# A nanobody against an N-acetyltransferase

The surface this nanobody covers, on an N-acetyltransferase from Rhodobacterales, is a largely hydrophobic patch of strand and helix, bordered by loops that offer charged side chains and exposed backbone. Every structure here is a prediction, and every outcome comes from scoring a modelled interface rather than from measurement.

Target: MSPRFPEFSRDMRAGEEGAVDDLLTRAYGDASAARVIGDLRRSGLVAGEVVLPYRGTIVGYYALSRMQAPDDLLCVGPMAIDPDWQRAGHGRRLIGLLAEWARLTKQGVIAKGPQGFFLRAGFRSVADDIAIAGPERDLPELRFPAALGR

Starting nanobody: QVQLQESGGGTVQPGGSLKLSCSAAPESVRYIVGMGWFRQAPGQEREFVAGIRWLSGSTYYADSVKGRFTISRDNAMNAVYLQMNSVKAEDTAVYYCAAERNAGRVDSPSSYDYWGQGTQVTVSS

Predicted structure:
């Protein structure tokens, strides 16, 4: 059997929200992440949503949202790789592209939560549960979008 | 904030080519997640031409320009280009560069927070 590989990551398209919700629900085991992204979209803070497609399905996803403070930083979340696709390096590659994008565009991207995965993908630790990609900078007090901090 | 500078407008014959450029100051790129081109002919509403998202590199085109126009960006991520090939008389318009702070509908002017002053493109014999 030939190995399967996802297609190149791209912007989420209009109409793919349901497939993303299903992916997030499978990966998290409940609807919590799908509710978070729904709230983020309604708040108008979403800076981008990226999908990892495979033959008409979505097997990977992350969202970026603009920080409430400082407002020149972005934060990542929610994020998922389909459980049937996990532990094959696809998450590291997907988030590695994000880290490289942050470096090239000189944008700061904050990840909150357990750090091991993000550090392996090219983020740097700045606190116990905070990592950053992009240029070195002083970080003031961080204020995340409300939907993420729940 | 973000100031956008267009260049490259002018007169071109039908079937010809023209390249438009739009740049933002390097310090402004942290506020931008995508850029696009819109155009407005006299007596008409501003219409979407092409867009590109910084994060994914995804490109978007109005049906009227698909296959003829190409949007691209530079490596510094502070400029975009619109390569216009096989131009037609109906491409005559003022072309506006725009940038979005957060991702909205790529083809909606209301999704774009920053706008250039516009550059005239005239397609004439």
């Amino acid at each position: 059997m030939s190995p399967r590989f996802p297609e190149f990551s791209r912007d989420m398209r209009a109409g793919e929200e349901g497939a993303v919700d299903d992916l997030l629900t499978r990966a998290y085991g409940d609807a919590s992440a799908a509710r978070v992204i729904g709230d983020l979209r309604r708040s108008g803070l979403v800076a981008g949503e990226v999908v990892l497609p495979y033959r008409g399905t979505i097997v990977g996803y992350y969202a970026l949202s603009r920080m409430q403070a400082p407002d020149d930083l972005l934060c990542v979340g929610p994020m998922a790789i389909d459980p049937d696709w996990q532990r094959a390096g696809h998450g590291r590659r997907l988030i590695g592209l994000l880290a490289e994008w942050a470096r090239l565009t000189k944008q700061g991207v904050i990840a909150k939560g357990p750090q091991g995965f993000f550090l392996r993908a090219g983020f740097r630790s700045v606190a116990d549960d905070i990592a950053i990609a992009g240029p070195e900078r002083d970080l003031p007090e961080l204020r995340f979008p409300a939907a993420l901090g729940r | 904030q973000v100031q956008l500078q267009e260049s490259g407008g002018g007169t071109v014959q039908p079937g010809g080519s023209l390249k438009l450029s739009c740049s933002a100051a390097p310090e402004s790129v942290r506020y931008i997640v995508g850029m696009g081109w819109f155009r407005q002919a006299p007596g008409q509403e501003r219409e979407f031409v092409a867009g590109i998202r910084w994060l994914s590199g995804s490109t978007y085109y109005a049906d009227s320009v698909k296959g003829r126009f190409t949007i691209s960006r530079d490596n510094a991520m502070n400029a975009v280009y619109l390569q216009m090939n096989s131009v037609k008389a109906e491409d005559t318009a003022v072309y506006y560069c725009a940038a979005e702070r957060n991702a909205g509908r790529v083809d909606s002017p209301s999704s774009y927070d920053y706008w250039g002053q516009g550059t005239q493109v005239t397609v004439s014999s």

Numbering is sequential along each chain, not by an antibody scheme. Each mutant is built on and compared with the working design, the best so far.

## CDR3 beside the target's G44 loop

The first mutant carries N102G. In CDR3, N102 hydrogen-bonds to the target's G44 backbone and to its R66, and rests against its L45. Predicted binding is sharply reduced. No reliable pose emerges, perhaps because glycine gives up the side-chain contacts and loosens the loop.

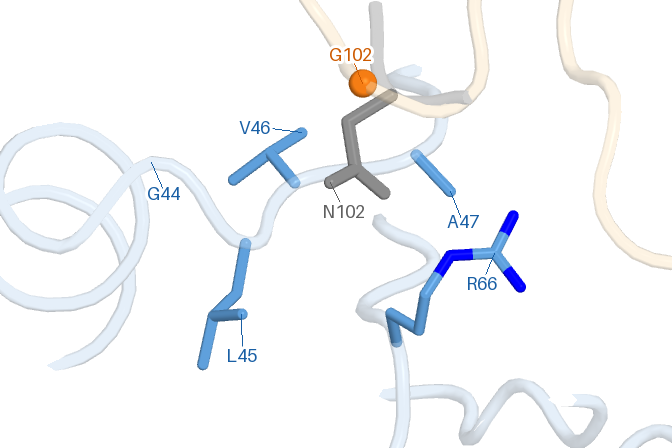
N102G overlaid on the earlier pose, with the old side chain gray, the new residue orange, and target G44, L45 and R66 blue. The close-ups each come from a single predicted structure, whose polar contacts are dashed; some don't hold up in repeat predictions, and the text doesn't count them.

N102K replaces the same asparagine with a long, positive side chain. This mutant comes out far behind in the prediction and cannot be placed with confidence. Lysine may be too long to bond to target G44, and may be repelled by target R66.

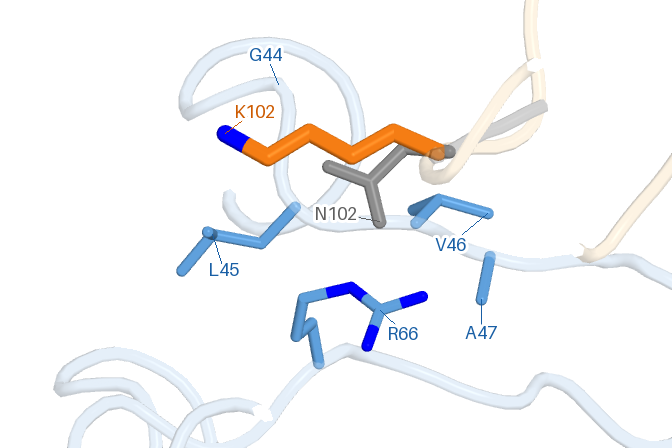
N102K on the earlier pose, near target G44, L45 and R66.

## CDR2 and the hydrophobic patch

W54F shrinks a CDR2 aromatic that lies against target W101 and hydrogen-bonds to it through the backbone. The mutant is superior by the score and becomes the working design. F54 keeps both interactions, while binder R30 gains a backbone bond to target R66 and framework M77 leaves target T105. The smaller ring may let the nanobody settle differently.

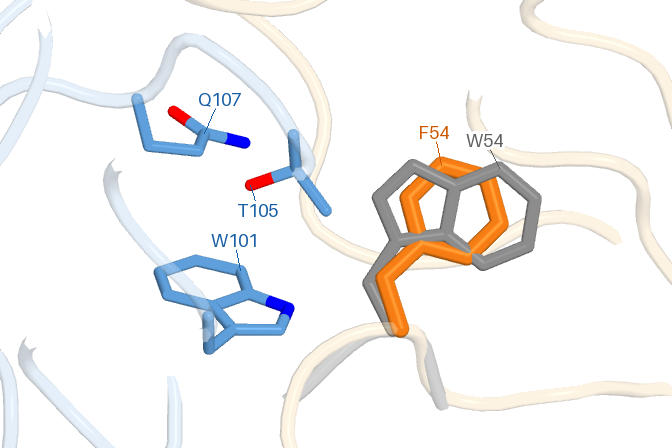
W54F beside target W101, T105 and Q107.

Next, L55S is paired with R101N. Binder L55 nestles among target V50, Y62, L64 and W101, while R101 in CDR3 hydrogen-bonds to target R66 and D71 and forms a salt bridge with the latter. A much weaker binder is expected, and the model finds no dependable pose. Serine probably cannot fill the hydrophobic site, but either change could be responsible.

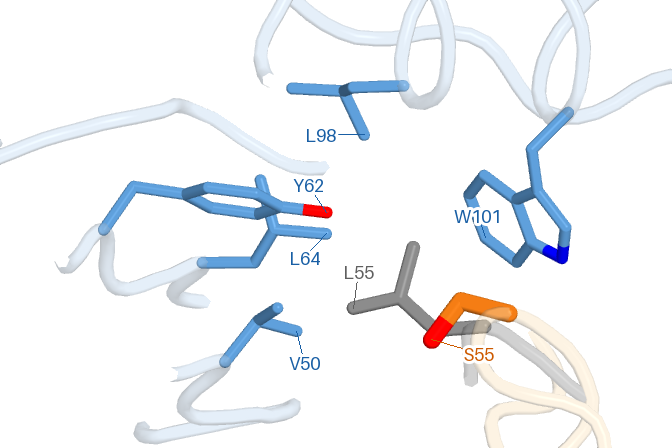
L55S on the earlier pose, among target V50, Y62, L64 and W101.

## CDR1 and CDR3 around the target's R66

V29I and Y31R change CDR1 together. The V29 backbone bonds to target Q107, and the Y31 ring lies on target D71 and D72. The pair is inferior by the score. I29 makes no lasting contact, R31 only grazes the target, and binder R30 loses its hold on target R66 and D72. The loop seems to shift, though the two changes cannot be separated.

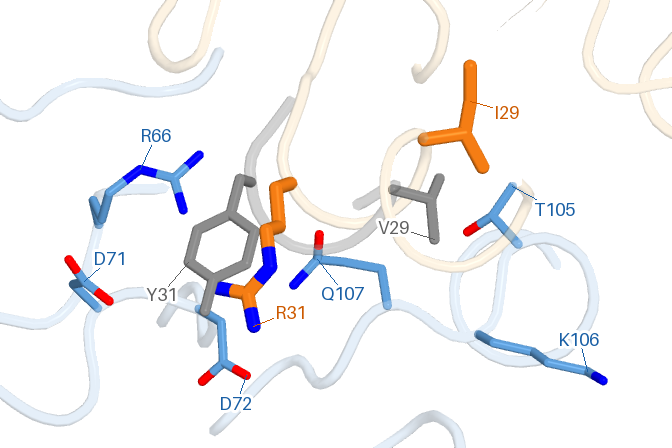
V29I and Y31R, with target R66, D71, D72 and Q107.

Y31D exchanges the ring on target D71 and D72 for a short acid. Predicted binding falls steeply. There is no trustworthy pose, plausibly because the packing is gone and a negative charge now faces two others.

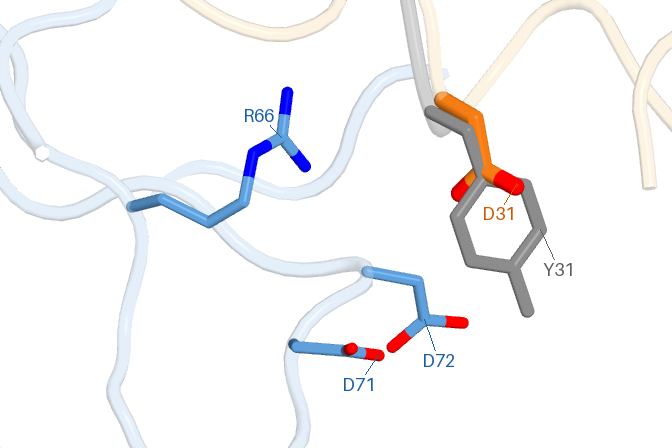
Y31D near target R66, D71 and D72.

In CDR3, N102L replaces the amide that bonds to target G44 and R66 with a nonpolar group of similar size. It comes out behind in the prediction. Leucine touches target L45, V46 and A47 but makes neither hydrogen bond, and binder R101 loses its salt bridge to target D71. Extra packing apparently does not repay the lost polar contacts.

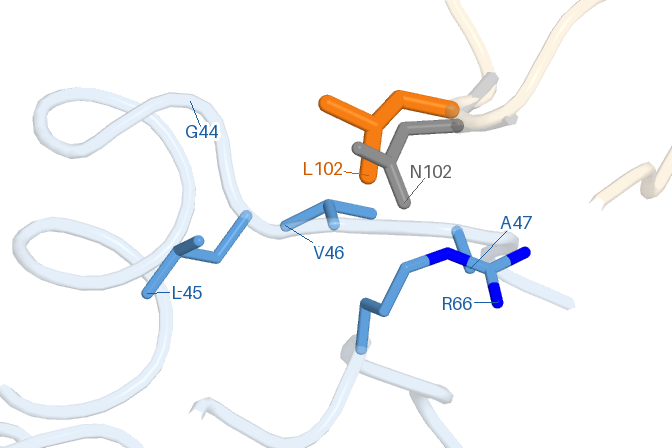
N102L beside target G44, L45, V46, A47 and R66.

Y31S puts a small, neutral residue where tyrosine covers target D71 and D72. The mutant is expected to be a weaker binder. S31 makes a backbone bond to target R66, but binder V29 and R30 lose theirs to target Q107 and R66. Since no charge is added, the ring itself probably helps hold CDR1 in place.

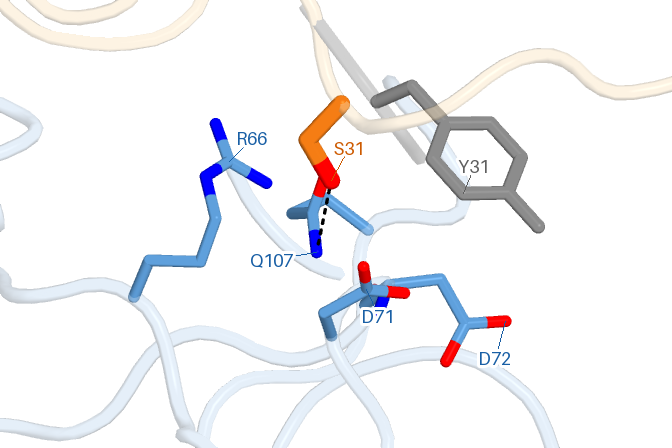
Y31S with target R66, D71, D72 and Q107.

R101Y and N102D alter neighbouring CDR3 residues, which between them bond to target G44, R66 and D71. By the score this mutant is far inferior, and its placement is uncertain. Tyrosine cannot form the salt bridge, and aspartate cannot donate a hydrogen bond to a backbone carbonyl, so either loss might contribute.

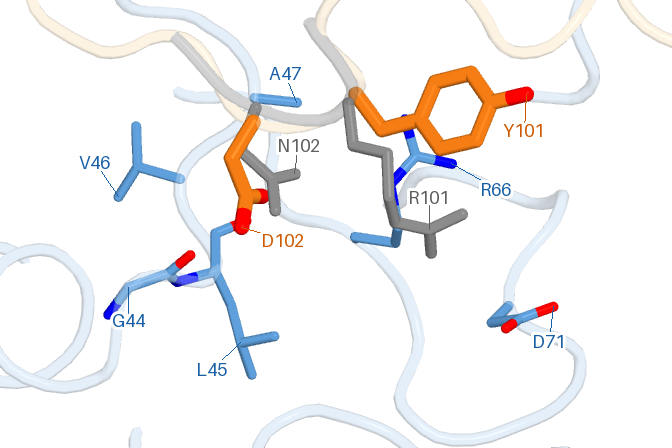
R101Y and N102D on the earlier pose, near target G44, R66 and D71.

Another mutant combines R101W, at the arginine that meets target R66 and D71, with A103N, at an alanine paired backbone to backbone with target V46. Predicted binding is greatly reduced. No convincing complex forms, which could reflect lost charge at 101, crowding at 103, or both.

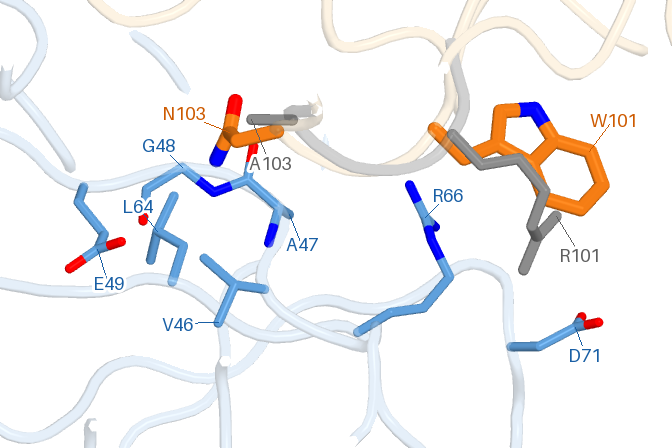
R101W and A103N on the earlier pose, near target V46, A47, R66 and D71.

## The target's loops at D11, G44 and D71

R53H and N102T span CDR2 and CDR3. Binder R53 forms a salt bridge with target D11, and N102 bonds to target G44 and R66. The mutant comes out ahead in the prediction, and both changes join F54 in the working design. H53 hydrogen-bonds to D11. T102 keeps the G44 bond and the packing against target L45 and V46, without the R66 bond. Binder V33 also reaches target L74, and binder S58 adds a bond to D11. Neither change can be credited alone, but the G44 bond looks more important than the one to R66.

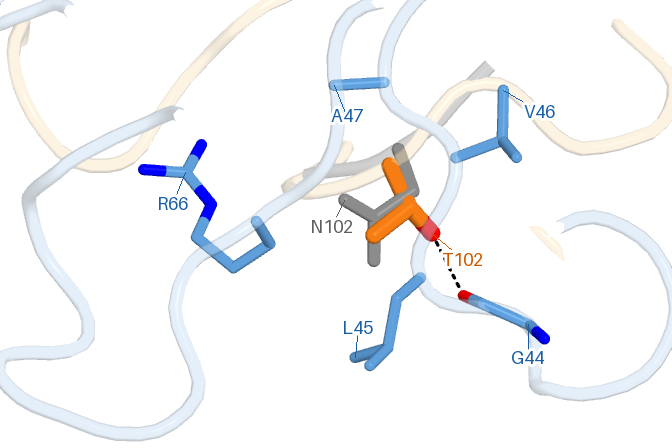
N102T beside target G44, L45, V46 and R66.

Y31R now appears alone. In this working design, Y31 lies over target D71 and D72 and makes a backbone bond to target R66. The prediction puts the mutant far behind. R31 retains the R66 and D72 contacts but forms no salt bridge, and binder V29 and I32 both lose their bonds to target Q107. Shape seems to matter more here than opposite charge.

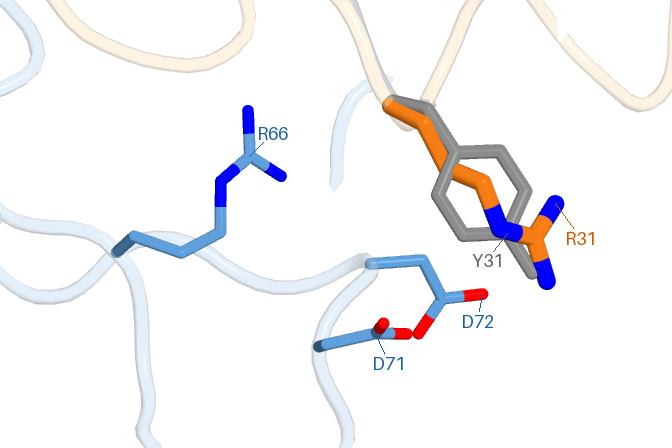
Y31R near target R66, D71 and D72.

V29E is combined with R101Y. Binder V29 bonds to target Q107, and R101 to target R66 and D71. The result is expected to bind far more weakly, and no pose is well supported. Every mutant lacking R101 has fared this way, which suggests that the arginine matters, although it has always changed alongside another residue.

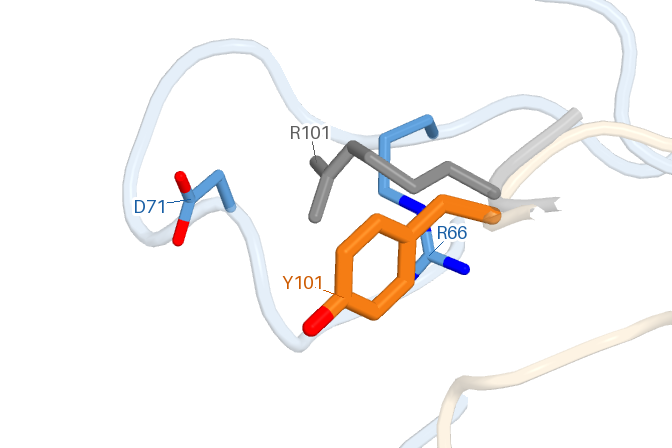
R101Y on the earlier pose, beside target R66 and D71.

S56R lengthens a CDR2 residue that hydrogen-bonds to target D11. Predicted binding is improved, and R56 enters the working design. It lies along target R10, D11 and V50 and bonds to D11 through its backbone. Binder L55 gains contact with target G48, and binder S58 adds a backbone bond to D11, while binder H53 and Y60 each lose a D11 contact. The benefit probably comes from broader packing, as no new salt bridge appears.

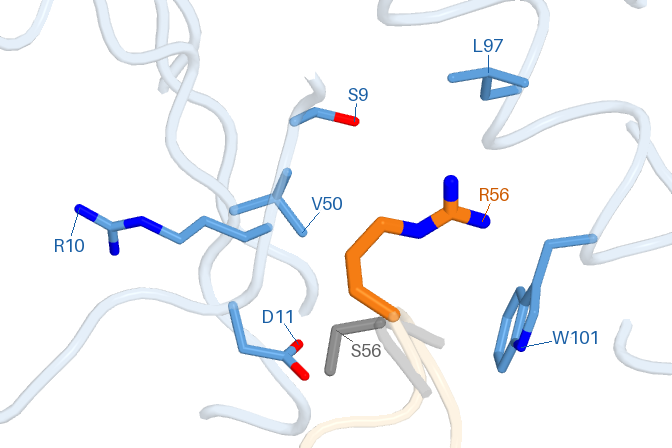
S56R with target R10, D11 and V50.

T102L replaces the threonine that bonds to target G44 and touches target L45 and V46. The score ranks it far inferior, and the model cannot settle on a pose. As with the earlier leucine, the missing G44 bond is a likely cause, though the contacts do not explain why the penalty is larger here.

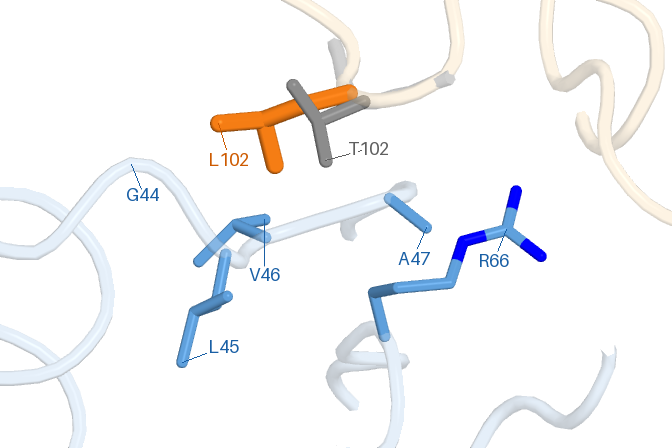
T102L on the earlier pose, near target G44, L45 and V46.

## The whole interface

The best design carries R53H, W54F, S56R and N102T. It is expected to be a much stronger binder than the starting nanobody, and its interface is modelled with confidence.

Final nanobody: QVQLQESGGGTVQPGGSLKLSCSAAPESVRYIVGMGWFRQAPGQEREFVAGIHFLRGSTYYADSVKGRFTISRDNAMNAVYLQMNSVKAEDTAVYYCAAERTAGRVDSPSSYDYWGQGTQVTVSS

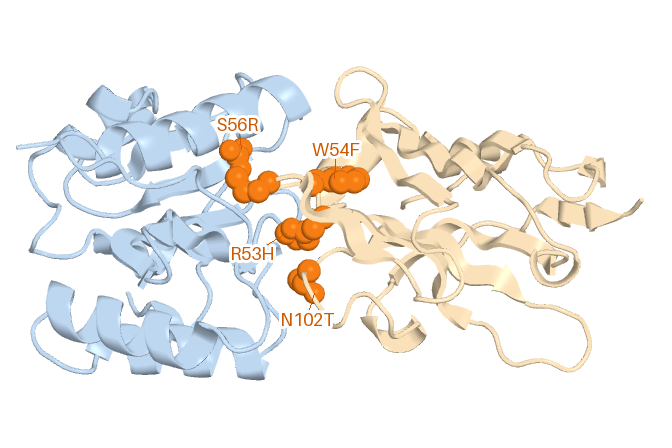
The final complex, with the target pale blue, the binder pale orange, and side chains that differ from the start as orange spheres.

In CDR2, the predictions favor phenylalanine over tryptophan at 54, a hydrophobic L55 among target V50, Y62, L64 and W101, and a long arginine at 56, with polar H53 and S58 nearby. In CDR1, they favor tyrosine at 31 over target D71 and D72, where it appears to support the loop's backbone bonds to target R66 and Q107. In CDR3, they favor a compact, neutral hydrogen-bond donor at 102, facing the target's G44 backbone and flanked by R101 and a small A103.

They disfavor serine, aspartate or arginine at binder position 31, and glycine, lysine or leucine at 102. Replacing binder V29, L55, R101 or A103 also looks risky, though that evidence comes only from paired changes.